# Fitting a minibinder to acyl carrier protein

The binder covers a largely helical surface of an acyl carrier protein from Lactobacillaceae, where hydrophobic side chains lie among aspartates and glutamates.

Target sequence: MEKWKKKAIYDRVVTIVTDHFELEPEKVTGDLNFLTDIDADSIDFVELVLEMEDEFGAEISDEAAETLVTINSTVDYIYNHQSK

Starting binder, 88 residues: SMSLEDIGEGLPRVVADLKEYQDVPEAYPGLIATFEALQAELQAKESRVPRMSGEDQHEWDRLRRHVGAHLRFARFQNEPFEAAAANQ

This is the structural model for those sequences.
């Protein structure tokens, strides 16, 4: 119906990521890098993408998922590809 | 056949197994077979999805995405092992 505002996406992405990896939300910035800053294995990343899809009502292709390296890049992707 | 509820209960169990045994190459064929069985159950329902409630249509789609993603992951992890064993 209505598009998500970027800040709302950011807050929700931070919640998903911090809950999944048991991080303190107040210590997370948008430049948090999933590959270098947390010990995520490949299955963690698959499930993170699925949680994003569930929350935002989007389908994220495998190719697109390769670009989701930071919280900021994830937020930008969702913001620019959200369905109506 | 399994209901959407049965599939939804079964999926977390096989996902937990995948996580536990992801470094055990011998476990992958069985894990793949289990995900394939869940996928087949979801595929068998596909023609009925338009007649389901909105809630059930949403759940069918969610389960389809989750099963598919984990199955693709498991198959990808299993490919290098089988290819390496075959292509000496």
């Amino acid at each position: 119906m209505e598009k998500w505002k970027k800040k709302a996406i950011y807050d929700r992405v931070v919640t998903i990521v911090t809950d999944h990896f048991e991080l303190e939300p107040e210590k997370v910035t948008g430049d948090l890098n999933f590959l270098t800053d947390i010990d995520a294995d490949s299955i963690d990343f698959v499930e993170l993408v699925l949680e994003m899809e569930d929350e935002f009502g989007a389908e994220i292709s495998d190719e697109a998922a390769e670009t989701l390296v930071t919280i900021n890049s994830t937020v930008d992707y969702i913001y620019n590809h959200q369905s109506k | 056949s399994m209901s959407l509820e049965d599939i939804g209960e079964g999926l977390p169990r096989v996902v937990a197994d995948l996580k536990e045994y992801q470094d055990v190459p011998e476990a992958y064929p069985g894990l793949i077979a289990t995900f394939e069985a869940l996928q087949a159950e979801l595929q068998a329902k596909e023609s009925r999805v338009p007649r389901m409630s909105g809630e059930d249509q949403h759940e069918w789609d969610r389960l389809r995405r989750h099963v598919g993603a984990h199955l693709r992951f498991a198959r990808f992890q299993n490919e290098p092992f089988e290819a390496a064993a075959a292509n000496q």

All structures and outcomes here are computed predictions, not measurements. Each candidate edits the binder in the baseline, the best design so far, and its edits carry forward only if it becomes the new baseline.

## Candidate 1

Problem: V15R with R65N would impair predicted recognition of the target. True?

Solution: True, predicted recognition is impaired. In helix 1, R15 gains a salt bridge to target E47, while binder K19 switches from E47 to target D41 and D44. In helix 3, N65 trades salt bridges with target E53 and D54 for a hydrogen bond to E53, and binder R64 loses its bridge to target E59. These losses may outweigh the gains.

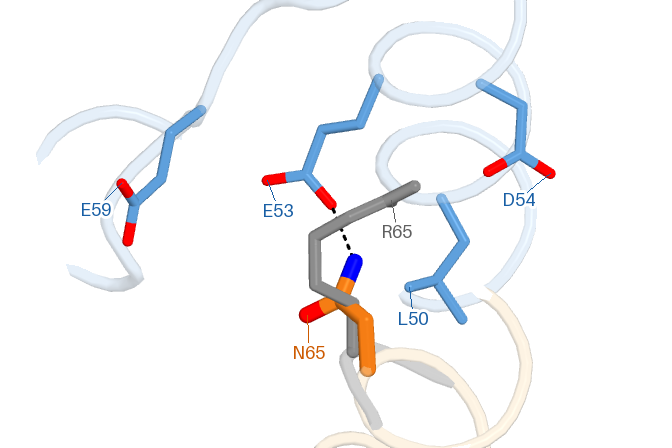
R65N near target E53 and D54, with the old side chain gray, the new one orange and target residues blue. Here and below, any dashes link polar atoms that lie close in one sampled model; a bond that most other predictions lack is treated as absent in the text.

## Candidate 2

Problem: State how R62D alters the modelled interaction with the target.

Solution: The modelled interaction is greatly diminished. Binder R62, in helix 3, rests against target D54, and the candidate has no reliable placement. An aspartate there probably repels D54.

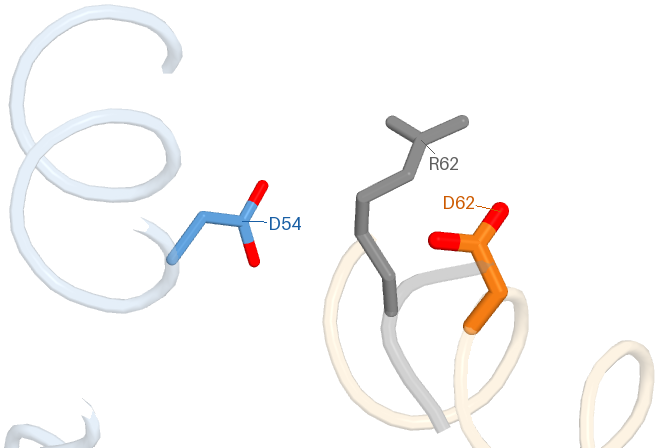
R62D beside target D54.

## Candidate 3

Problem: Could you tell me whether K19N, H66L and R72K improve predicted affinity?

Solution: No, predicted affinity drops sharply. In the baseline, binder K19 and R72 form salt bridges with target E47 and D62 respectively, and binder H66 hydrogen-bonds to target D54. The edits may disrupt these polar links, but no trustworthy complex emerges, and their effects cannot be separated.

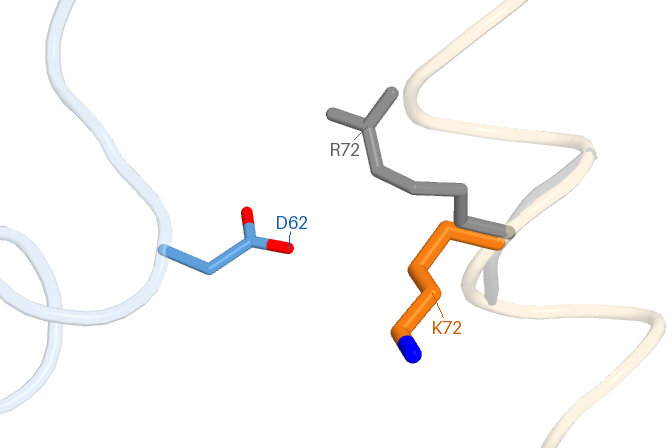
R72K near target D62, with the candidate laid onto the baseline's pose.

## Candidate 4

Problem: H66F, H70Y and F73L would impair predicted recognition. True?

Solution: True, it is predicted to suffer. Y70 keeps the hydrogen bond to target E47, and L73 still meets target S42, I43 and V46. F66 retains target L50 but cannot supply histidine's hydrogen bond to target D54. That loss may contribute, as may the broken bridge from binder R64 to target E59.

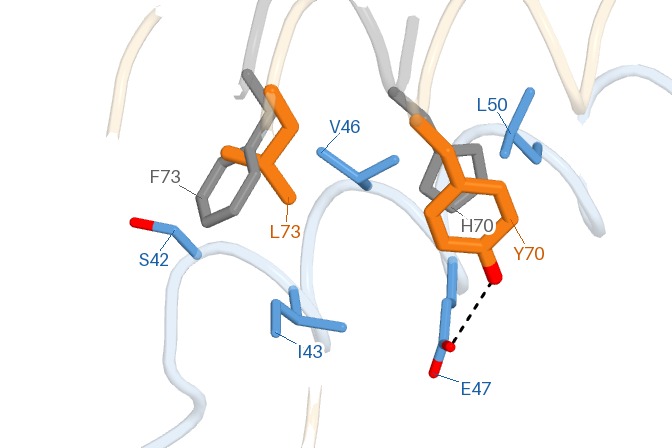
F73L and H70Y with target S42, I43, V46, E47 and L50.

## Candidate 5

Problem: State how V15A with A69R alters the modelled interaction.

Solution: The modelled interaction is enhanced, making this the baseline. Binder position 15 only grazes target E47 before and after. In helix 3, A69 touches target L50, whereas R69 lies along target V46, V49 and L50, forms salt bridges with E53 and D62, and hydrogen-bonds to the I60 backbone. Arginine's long stem and charged tip seem suited to this mixed surface, though the edits are tested together.

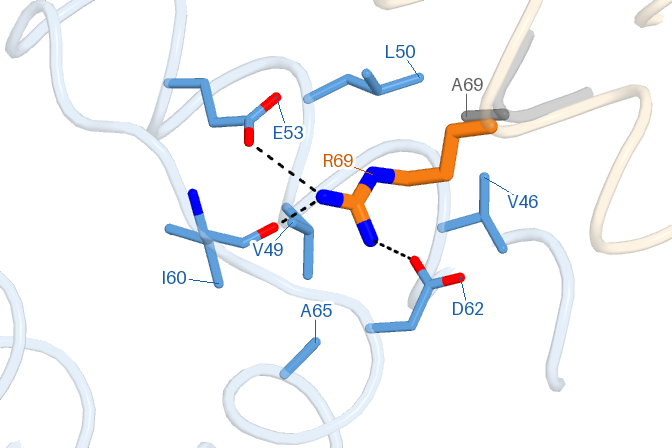
A69R among target V46, V49, L50, E53, I60 and D62.

## Candidate 6

Problem: Please tell me whether P29E improves predicted affinity.

Solution: No, predicted affinity falls steeply. Binder P29, in helix 2, has no lasting target contact, and the candidate cannot be placed with confidence. Contacts do not explain this; altered folding or added negative charge might.

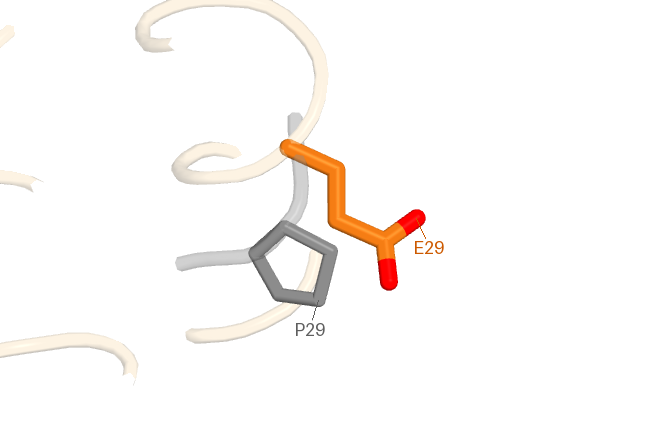
P29E, with no target residue close enough to draw.

## Candidate 7

Problem: R62N would impair predicted recognition. True?

Solution: True, predicted recognition is severely impaired. Replacing the arginine that lies against target D54 again leaves no dependable complex. Asparagine is neutral, so arginine's reach or positive charge probably matters, beyond simply avoiding repulsion.

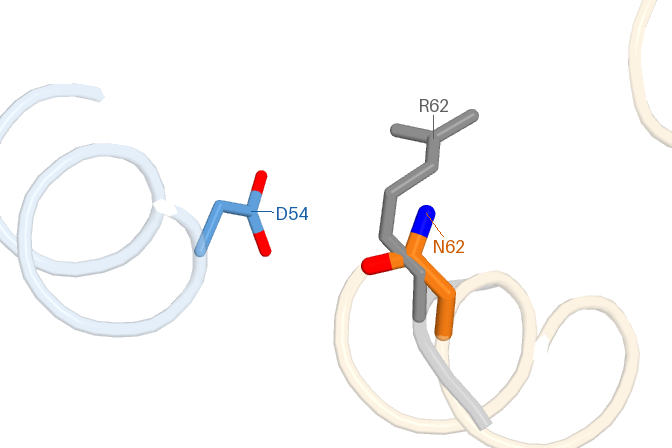
R62N beside target D54.

## Candidate 8

Problem: State how Q22R, R48E and H70W alter the computed interaction.

Solution: The computed interaction is enhanced, and this becomes the baseline. In a binder loop, R22 replaces glutamine's hydrogen bond to target D41 with a salt bridge, hydrogen-bonds to target S42 and leans on I43. Binder H70 only brushes target I43, V46, E47 and L50, whereas the larger W70 settles against them. E48, in helix 2, makes no steady contact, like the arginine it replaces. Charge pairing and fuller packing may both help.

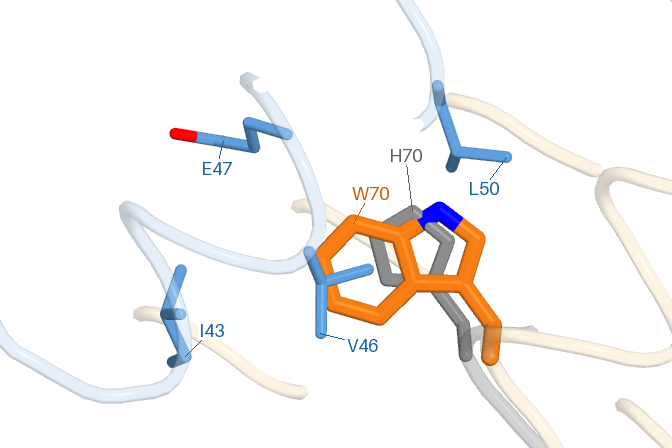
H70W with target I43, V46, E47 and L50.

## Candidate 9

Problem: Would you tell me whether R22S with R62H improves predicted affinity?

Solution: No, predicted affinity drops. The baseline's arginines form salt bridges with target D41 and D54. S22 merely skims target I43, and H62 hardly reaches D54, suggesting that shorter, largely uncharged side chains serve these acidic sites poorly.

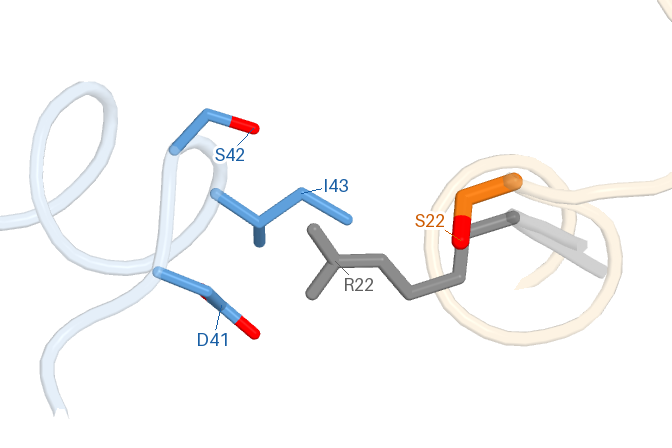
R22S near target D41, S42 and I43.

## Candidate 10

Problem: M2L with W70F would impair predicted recognition. True?

Solution: True, and the predicted loss is large. Binder position 2, in a loop, has no stable contact either way. F70 keeps target I43, V46 and E47 but loses L50, and the binder sits differently. The smaller ring may contribute, but M2L cannot be excluded.

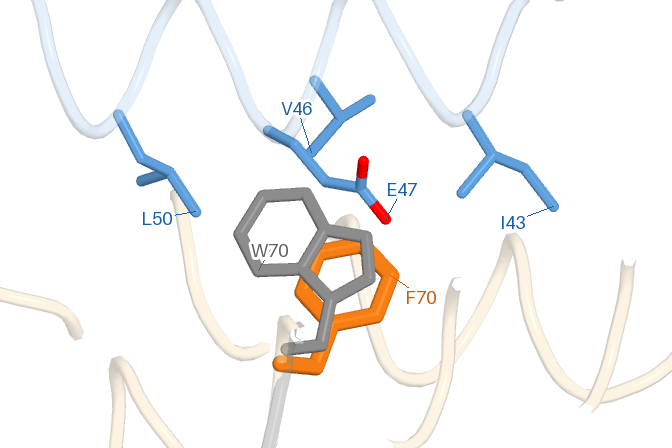
W70F near target I43, V46, E47 and L50, with the old binder laid onto the new pose.

## Candidate 11

Problem: State how K19M with H66Y alters the modelled interaction.

Solution: The modelled interaction is much diminished. The candidate finds no convincing placement. Methionine cannot reproduce binder K19's salt bridge to target E47, and tyrosine may fit poorly where binder H66 meets target L50 and D54. Either edit could be responsible.

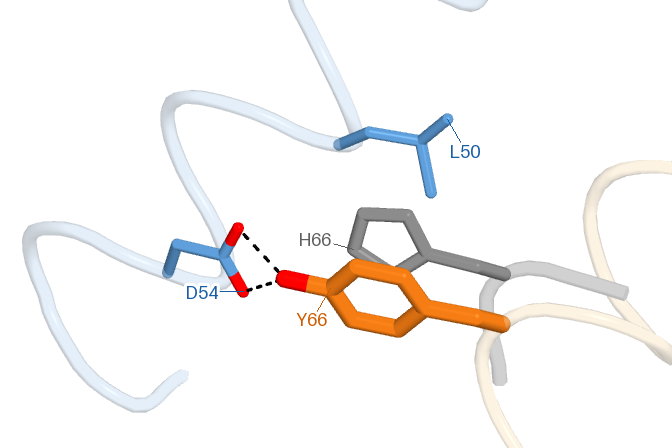
H66Y beside target L50 and D54.

## Candidate 12

Problem: I'd be obliged if you could say whether A15V improves predicted affinity.

Solution: Yes, predicted affinity improves, and the restored valine joins the baseline. Neither residue contacts the target steadily, but binder R64 regains its salt bridge to target E59, so the effect is probably indirect. This also suggests that A69R drives the gain in candidate 5.

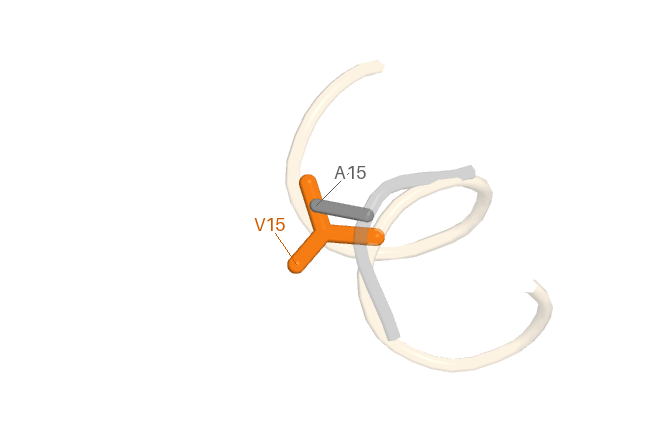
A15V, with no target residue near enough to show.

## Candidate 13

Problem: W70F alone would impair predicted recognition. True?

Solution: True, predicted recognition weakens. F70 retains target V46, E47 and L50 but loses I43. Tryptophan's broader ring system apparently spans this patch better.

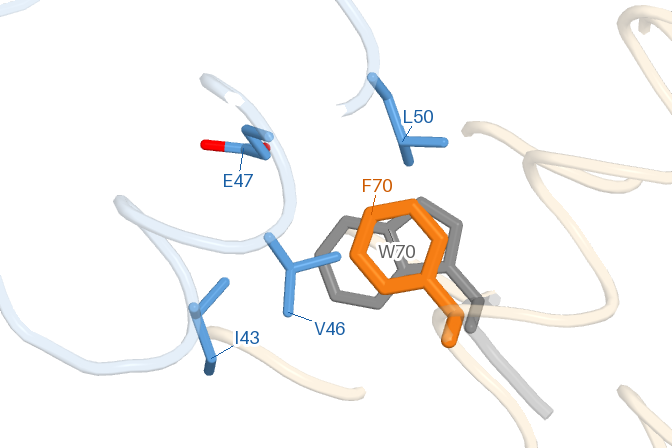
W70F with target I43, V46, E47 and L50.

## Candidate 14

Problem: State how R62E, R72E and Q77Y alter the computed interaction.

Solution: The computed interaction is greatly diminished. Binder E62 and E72 put negative charges beside target D54 and D62 respectively, replacing salt bridges with likely repulsion. Binder H66 also stops packing against target D54, and binder R69 against target V46. Binder position 77, in helix 3, scarcely meets target S42 either way.

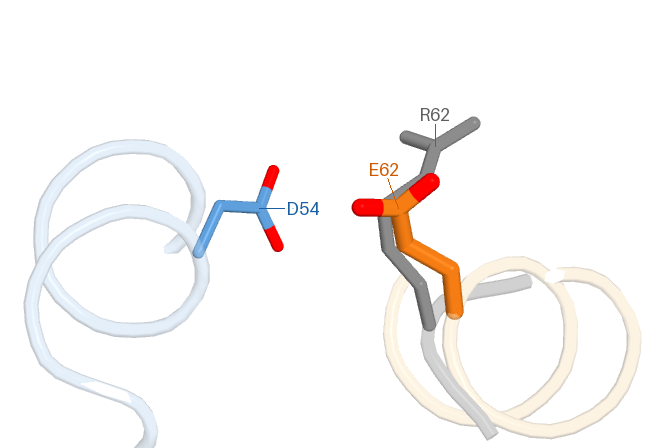
R62E beside target D54.

## Candidate 15

Problem: Could you say whether L18P improves predicted affinity?

Solution: No, predicted affinity drops markedly. Binder L18 has no persistent contact in this baseline. P18 touches target I43, but binder R22 and W70 lose their packing there, and binder K19 shifts from target E47 to D44. Proline may distort helix 1.

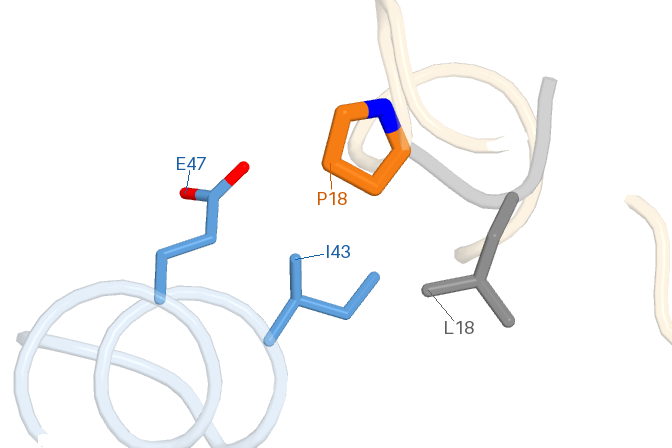
L18P near target I43 and E47, with the old binder laid onto the new pose.

## Candidate 16

Problem: F73K would impair predicted recognition. True?

Solution: True, predicted recognition suffers badly. Binder F73, in helix 3, covers target S42, I43 and V46, while the candidate yields no reliable arrangement. A charged lysine probably suits this mostly nonpolar patch poorly.

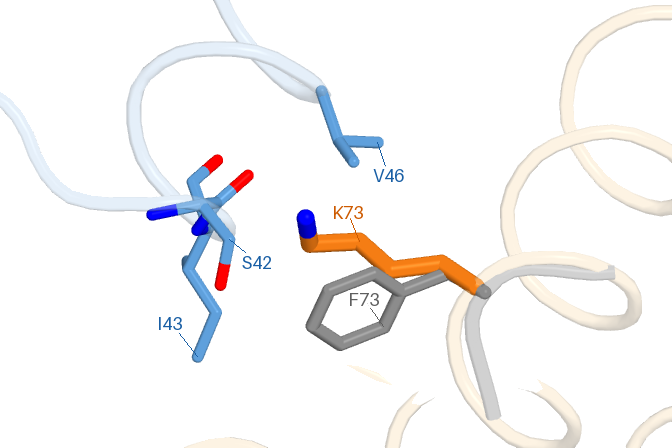
F73K near target S42, I43 and V46, with the candidate laid onto the baseline's pose.

## What this target wants

The overall best is candidate 12, predicted to be far better than the start. It carries Q22R, R48E, A69R and H70W.

Final sequence: SMSLEDIGEGLPRVVADLKEYRDVPEAYPGLIATFEALQAELQAKESEVPRMSGEDQHEWDRLRRHVGRWLRFARFQNEPFEAAAANQ

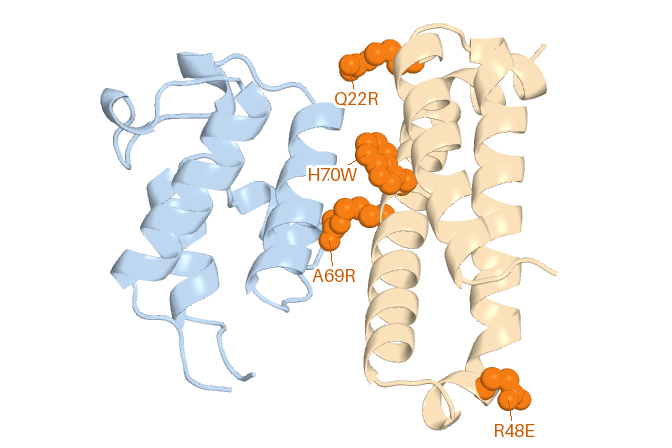
The final complex, with the target pale blue, the binder pale orange and side chains that differ from the start as orange spheres.

The predictions favor an interface carried by binder helix 3, with a hydrophobic center flanked by positive charge. Binder W70 and F73 together cover target I43, V46 and L50, while binder R69 crosses nonpolar surface to reach target E53 and D62. Binder H66 combines packing with a hydrogen bond to target D54.

Around them, long basic side chains at binder positions 19, 22, 62, 64, 65 and 72 pair with the target's acids. Single edits support V15, R62, W70 and F73; the other preferences rest on contacts or grouped edits, and E48 may be a passenger.

The predictions disfavor acids facing the target's acids, shorter replacements for the interface arginines, a smaller ring at 70, lysine at 73 and proline at 18. They also favor keeping binder P29 over glutamate, even though it makes no steady contact.